The starting design was an 82-residue minibinder with helices linked by loops, and the prediction could not settle on how it sat against its target, a cold-shock DNA-binding family protein from Hyphomicrobiales. All structures and binding effects described here were computed, and none was measured in a laboratory.

Target sequence: MTIGTVKFFNATKGFGFIQPDDGAADVFVHISAVERAGMRTIVEGQKLSFDVVRDNRSGKSAAENLQAA

Starting binder sequence: SMHLSEKNKRIFYDIFKNNPNELVDQVVDPGLTPDPETGEGYPVEDVIEIADKLPSAKKSRVLESIERAQRRFLAEYLLSLE

Predicted starting complex, target first:
Amino acid sequence: MTIGTVKFFNATKGFGFIQPDDGAADVFVHISAVERAGMRTIVEGQKLSFDVVRDNRSGKSAAENLQAA
Amino acid sequence: SMHLSEKNKRIFYDIFKNNPNELVDQVVDPGLTPDPETGEGYPVEDVIEIADKLPSAKKSRVLESIERAQRRFLAEYLLSLE
């Protein structure tokens, strides 16, 4: 579980980035993860709790299990 | 709008500069991917403008990501003509 702040989100393109509070690399977030969390959207400056899930085949990571923080 | 705002250009610059190369692809691909209904994507010249301000190694990585995305879009377009 990681706490971070939404750095950028474009709902039309369906993606954004969250900046972790601990200084780790920015984390990609897809709109589908936002919808799975029961949220209509997220906005720049919003604080969230999330998990960083890595796809070992692609090496890409994304935010999952978003919750209000 | 057809162009990235100045604020979003600064955000993309920061992402490209400070993050691993894998994240570069995650910005470029969805940013440049045309919307199939509207044809809308961010103009490649806006992303190149950002890349021109990056350190040389990061600039090269962003340009490679752009080139890969453009080759994919062309290939998909040509296949769609069948």

Val27Lys, in the binder's second helix, was predicted to be deleterious. It put a long, charged side chain in place of a small hydrophobic one, but neither version had a reliable placement to explain the loss. The starting design remained the parent sequence, on which swaps were made and against which they were judged.

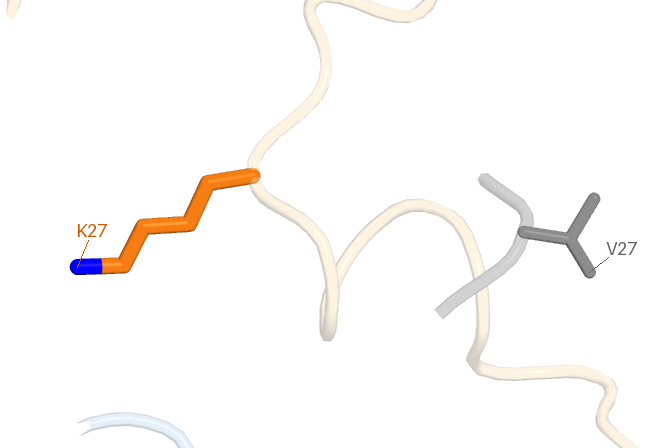
Val27Lys, with the old binder overlaid on the new pose, the old side chain gray and the new one orange; target residues, blue in close-ups, are too distant to appear here. Each close-up shows one of several predicted models, with close polar atoms joined by dashes; the text follows the consensus of the predictions, so the two can differ.

Glu22Trp/Tyr42Arg came out behind in the prediction. An acid in the second helix became a bulky aromatic, and a loop tyrosine became positively charged. The binding mode stayed uncertain, so no contact could account for the result.

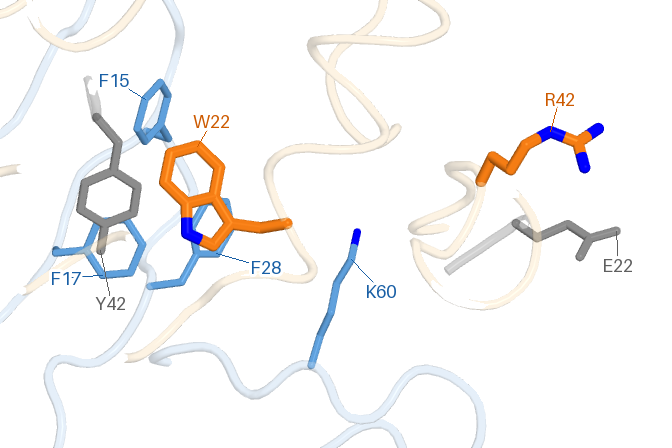
Glu22Trp/Tyr42Arg, with the old binder overlaid on the new pose, beside target Phe15, Phe17, Phe28 and Lys60.

Pro20Met was disfavored by the calculation. Replacing proline with methionine may have loosened this binder loop, but there was no dependable complex in which to check the idea.

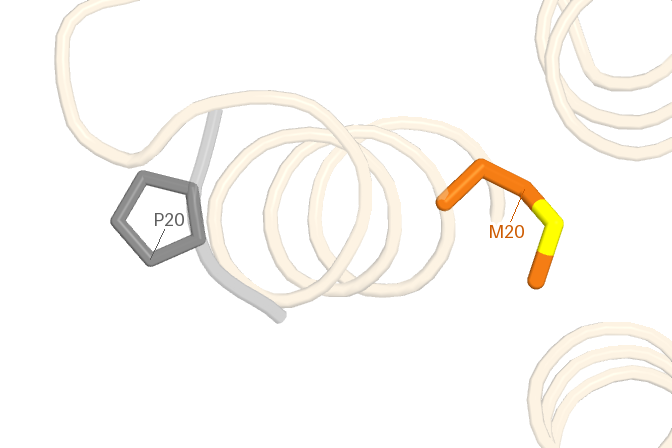
Pro20Met, with the old binder overlaid on the new pose and no target residue near enough to draw.

The Ile11Glu/Gln26Trp variant was expected to be a weaker binder. It added a charge to the first helix and a large ring to the second, and its position on the target remained unresolved.

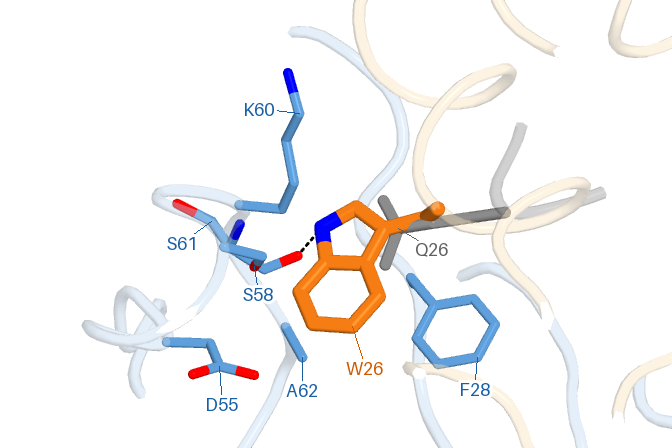
Gln26Trp, shown with target residues including Phe28, Lys60 and Ser61.

Ile11Thr/Phe12Ser/Leu23Ile fell behind in the prediction. Two hydrophobic side chains in the first helix became small and polar, while a leucine in the second became its isomer. The loss of nonpolar surface may have mattered, though no trustworthy contacts were available to show it.

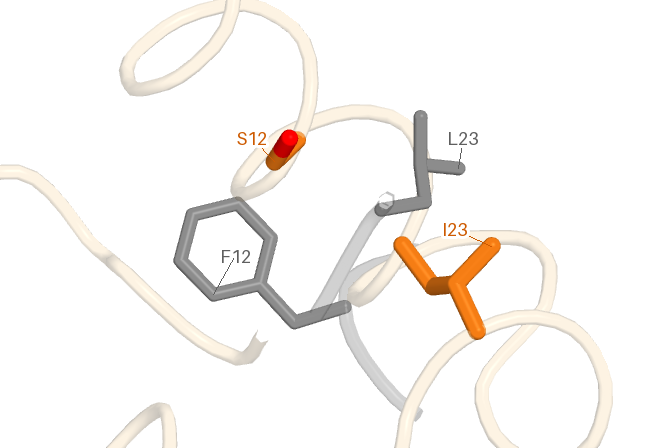
Leu23Ile and Phe12Ser, with the old binder overlaid on the new pose and no target residue in range.

Asn19Tyr was predicted to be deleterious. Exchanging a small amide for an aromatic ring in the loop after the first helix left the binder without a clear placement, and the cause of the decline was unknown.

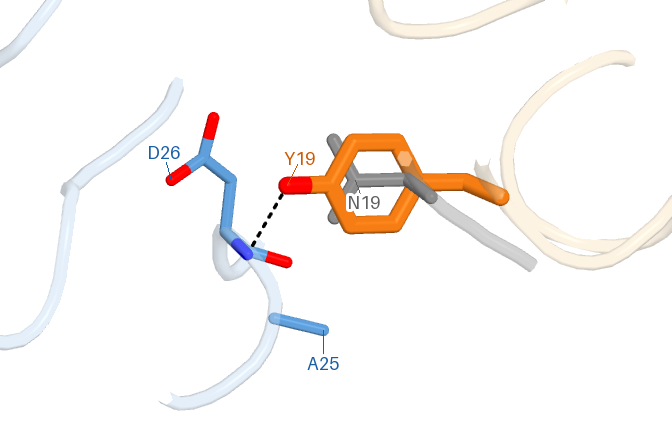
Asn19Tyr beside target Ala25 and Asp26.

Lys7Met/Glu22His was disfavored by the calculation. It removed a positive charge from the first helix and a negative one from the second. The complex was too uncertain to interpret, and the starting design was still the parent sequence.

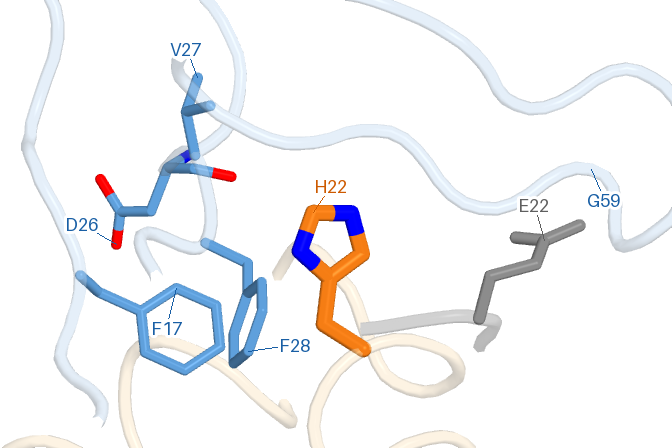
Glu22His with target Phe17, Asp26, Val27, Phe28 and Gly59.

Pro20Asp/Pro30Gly/Thr33Lys came out far ahead in the prediction and became the parent sequence. The binder now had a well-defined place on the target. Its Gly30, in the second helix, lay lightly against target Lys13 and Phe15, and its loop residue Lys33 made a backbone hydrogen bond to target Lys13. Binder Asp20 had no lasting contact. Removing the rigid proline at position 30 may have let the backbone fit this surface, but none of the swaps was tested alone.

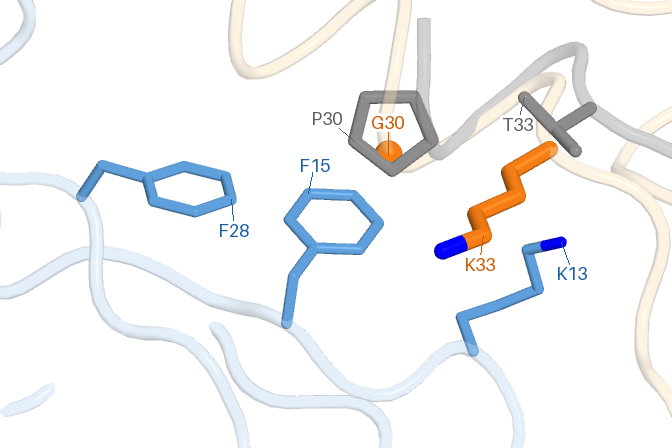
Pro30Gly and Thr33Lys with target Lys13, Phe15 and Phe28.

Phe12Arg was expected to give a much weaker binder. In the parent sequence, this first-helix phenylalanine rested against target Phe8 and Phe17; with arginine, the binder no longer had a reliable placement. A charged side chain was probably a poor substitute for a ring on this aromatic patch.

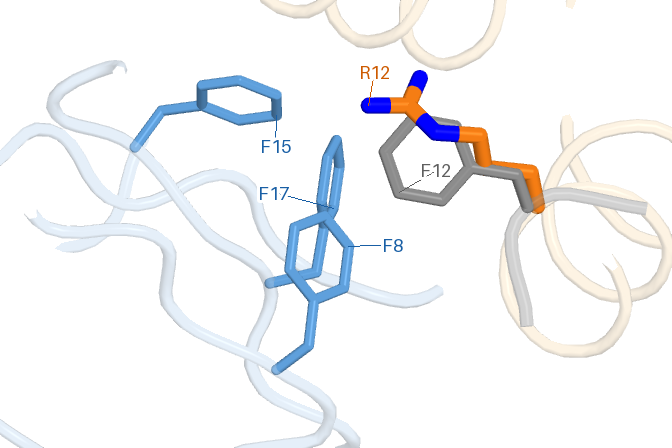
Phe12Arg with target Phe8, Phe15 and Phe17.

Glu22Gln/Gly30Leu was predicted to be deleterious. Binder Glu22 had formed a salt bridge with target Arg54, leaned on Lys60 and hydrogen-bonded to the Ser61 backbone, whereas glutamine only grazed target Ser58 and Lys60. The new leucine met target Phe15 and Phe28 and made a backbone hydrogen bond to Lys13. Elsewhere, binder Ile11 reached target Phe8, but binder Leu23 left target Asp26 and binder Gln26 lost its bond to the target Ser61 backbone. The polar losses may have outweighed the added packing.

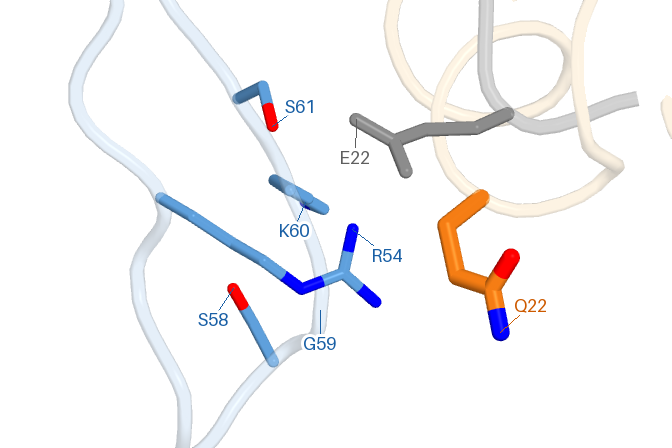
Glu22Gln with target Arg54, Ser58, Gly59, Lys60 and Ser61.

Asn8Ala came out behind in the prediction. The first-helix asparagine had lain against target Phe8, which alanine scarcely reached. Salt bridges appeared from binder Asp14 to target Lys7 and from binder Asp29 to target Lys60, although the former aspartate also neared the like charge of target Asp26. Reduced coverage of the ring was a plausible cause.

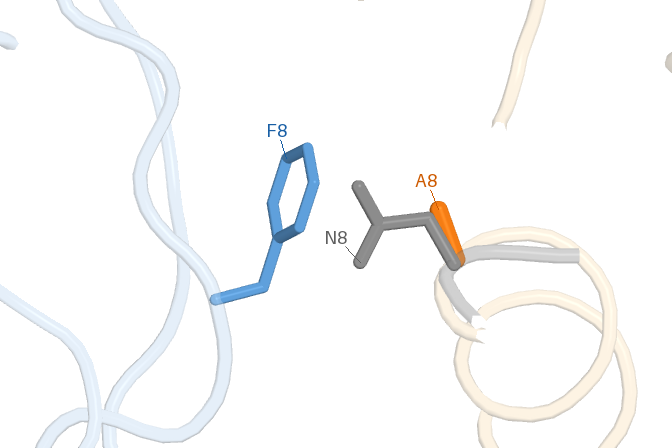
Asn8Ala beside target Phe8.

Gly31Leu was favored by the calculation and was carried forward. Glycine at this second-helix position had only brushed target Lys13 and Phe15, while leucine packed against Phe15. Covering that ring with a hydrophobic side chain apparently more than repaid the lost contact between binder Val27 and target Phe17.

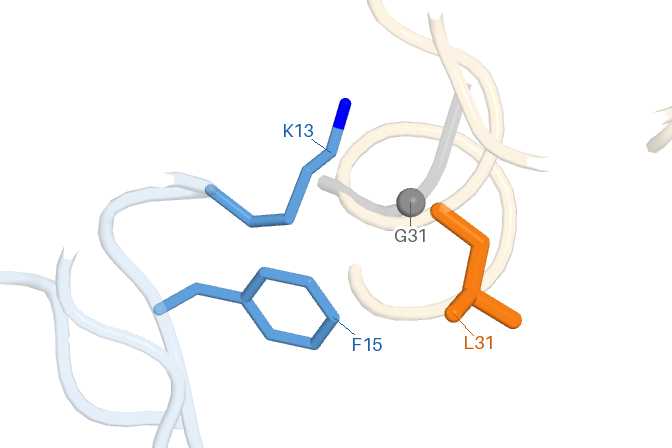
Gly31Leu with target Lys13 and Phe15.

Gly30Glu/Gly41Gln was predicted to be strongly deleterious. The glutamate made a backbone hydrogen bond to target Lys13 but lay against Phe15 and Phe28, probably a poor setting for a charge. In the loop, glutamine lost glycine's faint contact with target Lys13. Binder Leu23 and Val27 took over from Ile11 on target Phe17, binder Ile15 left target Asp26, and the salt bridge from binder Glu22 to target Arg54 broke. Either swap could have driven this rearrangement.

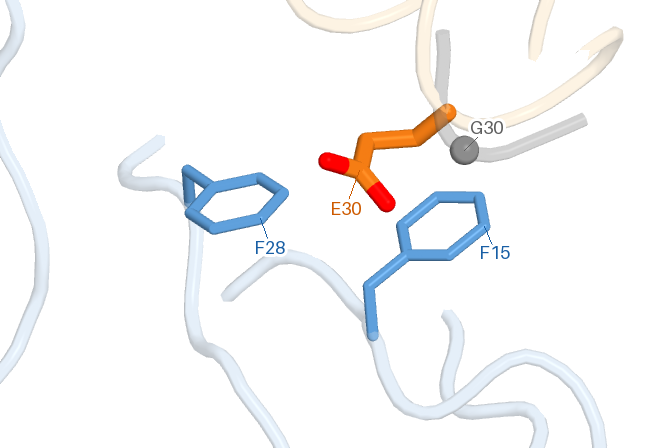
Gly30Glu with target Phe15 and Phe28.

Leu23Met fell far behind in the prediction. In the second helix, methionine kept leucine's contacts with target Asp26 and Phe28 and added one with target Val27. The contacts did not explain so large a decline.

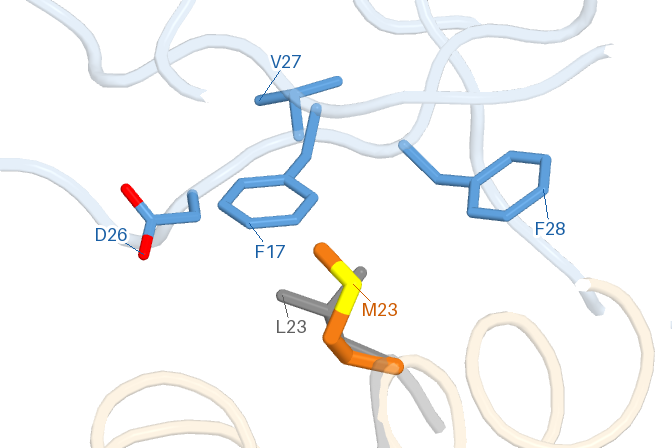
Leu23Met with target Phe17, Asp26, Val27 and Phe28.

The Asp20Pro/Leu23Val variant was expected to be a stronger binder and became the parent sequence. The restored proline rested on target Ala25, where aspartate had found no steady partner, and valine met target Phe17 instead of Asp26 and Phe28. Binder Asp14 gained a salt bridge to target Lys7, binder Ile15 moved from target Asp26 to that lysine, and binder Asn19 settled against target Asp26. Binder Ile11 and Phe12 lost touch with target Phe17. A stiffer loop and a shorter side chain may have seated the helices better, but their contributions were not separated.

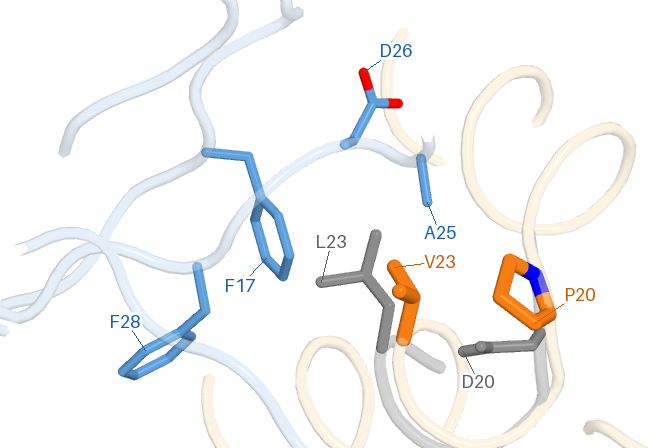
Asp20Pro/Leu23Val with target Phe17, Ala25, Asp26 and Phe28.

Asn8Thr was predicted to be neutral and was not kept. Threonine lay against target Phe8 as asparagine had, and binder Gln26 gained contact with target Phe17. Taken with the alanine variant, this suggested that reaching the ring mattered more than having an amide.

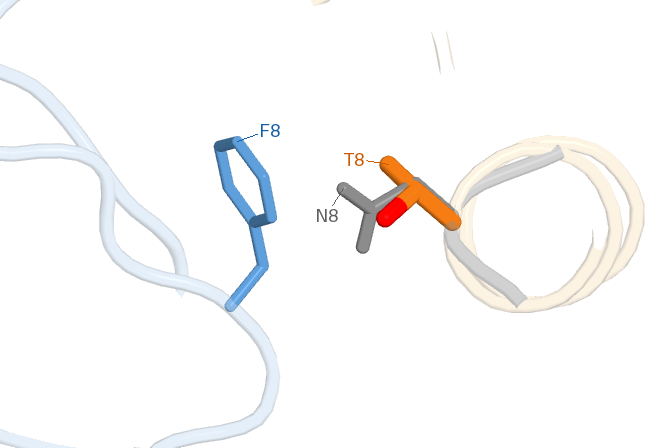
Asn8Thr beside target Phe8.

Val27Ala was predicted to be beneficial and was retained. Alanine preserved valine's contact with target Phe17, while binder Phe12 gained packing against target Phe15 and Phe17. The smaller side chain may have made room for the binder's ring to settle among those of the target.

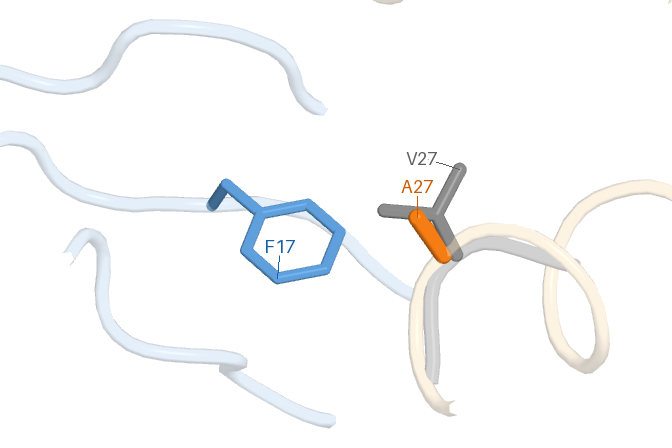
Val27Ala beside target Phe17.

The best design overall carried Leu23Val/Val27Ala/Pro30Gly/Gly31Leu/Thr33Lys relative to the start. It came out far ahead of the starting design in the prediction, with a confidently modelled interface.

Final binder sequence: SMHLSEKNKRIFYDIFKNNPNEVVDQAVDGLLKPDPETGEGYPVEDVIEIADKLPSAKKSRVLESIERAQRRFLAEYLLSLE

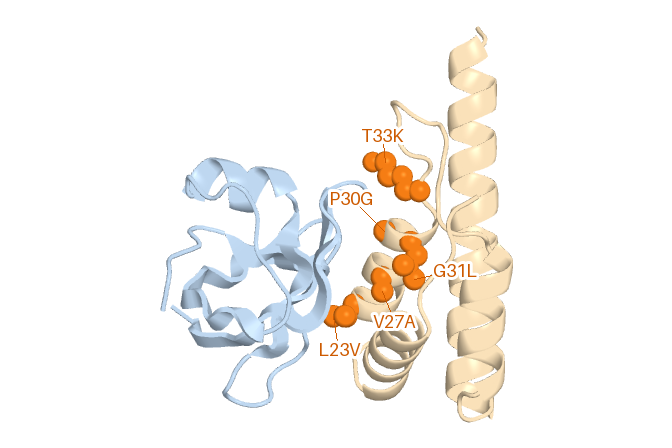
The whole final complex, with the target pale blue, the binder pale orange and the side chains that differ from the start as orange spheres.

The predictions favored a binder that covered the aromatic face of the target's strands, formed by Phe8, Phe15, Phe17 and Phe28, with uncharged side chains of suitable size. On the binder, this meant phenylalanine at 12, leucine at 31, alanine at 27, and valine at 23 together with proline at 20. Asparagine or threonine served at position 8, and binder Ile15 and Gln26 completed the cover over target Phe17 and Phe28, respectively.

Polar contacts ringed this core in the final model, although most were not tested individually. Binder Gly30 and Lys33 made backbone hydrogen bonds to target Lys13. Binder Asn19, Gln26 and Tyr42 hydrogen-bonded to target Asp26, the Ser61 backbone and Asn10, respectively. Binder Lys7, Asp14 and Asp29 formed salt bridges with target Glu44, Lys7 and Lys60, with binder Asp14 still close to the like-charged target Asp26.

The calculation argued against arginine at binder position 12, methionine at 23 and alanine at 8 and, in the unsettled starting design, against lysine at 27, methionine at 20 and tyrosine at 19. Glycine was the favored choice at 30, though proline, leucine and glutamate were compared with it only alongside other swaps.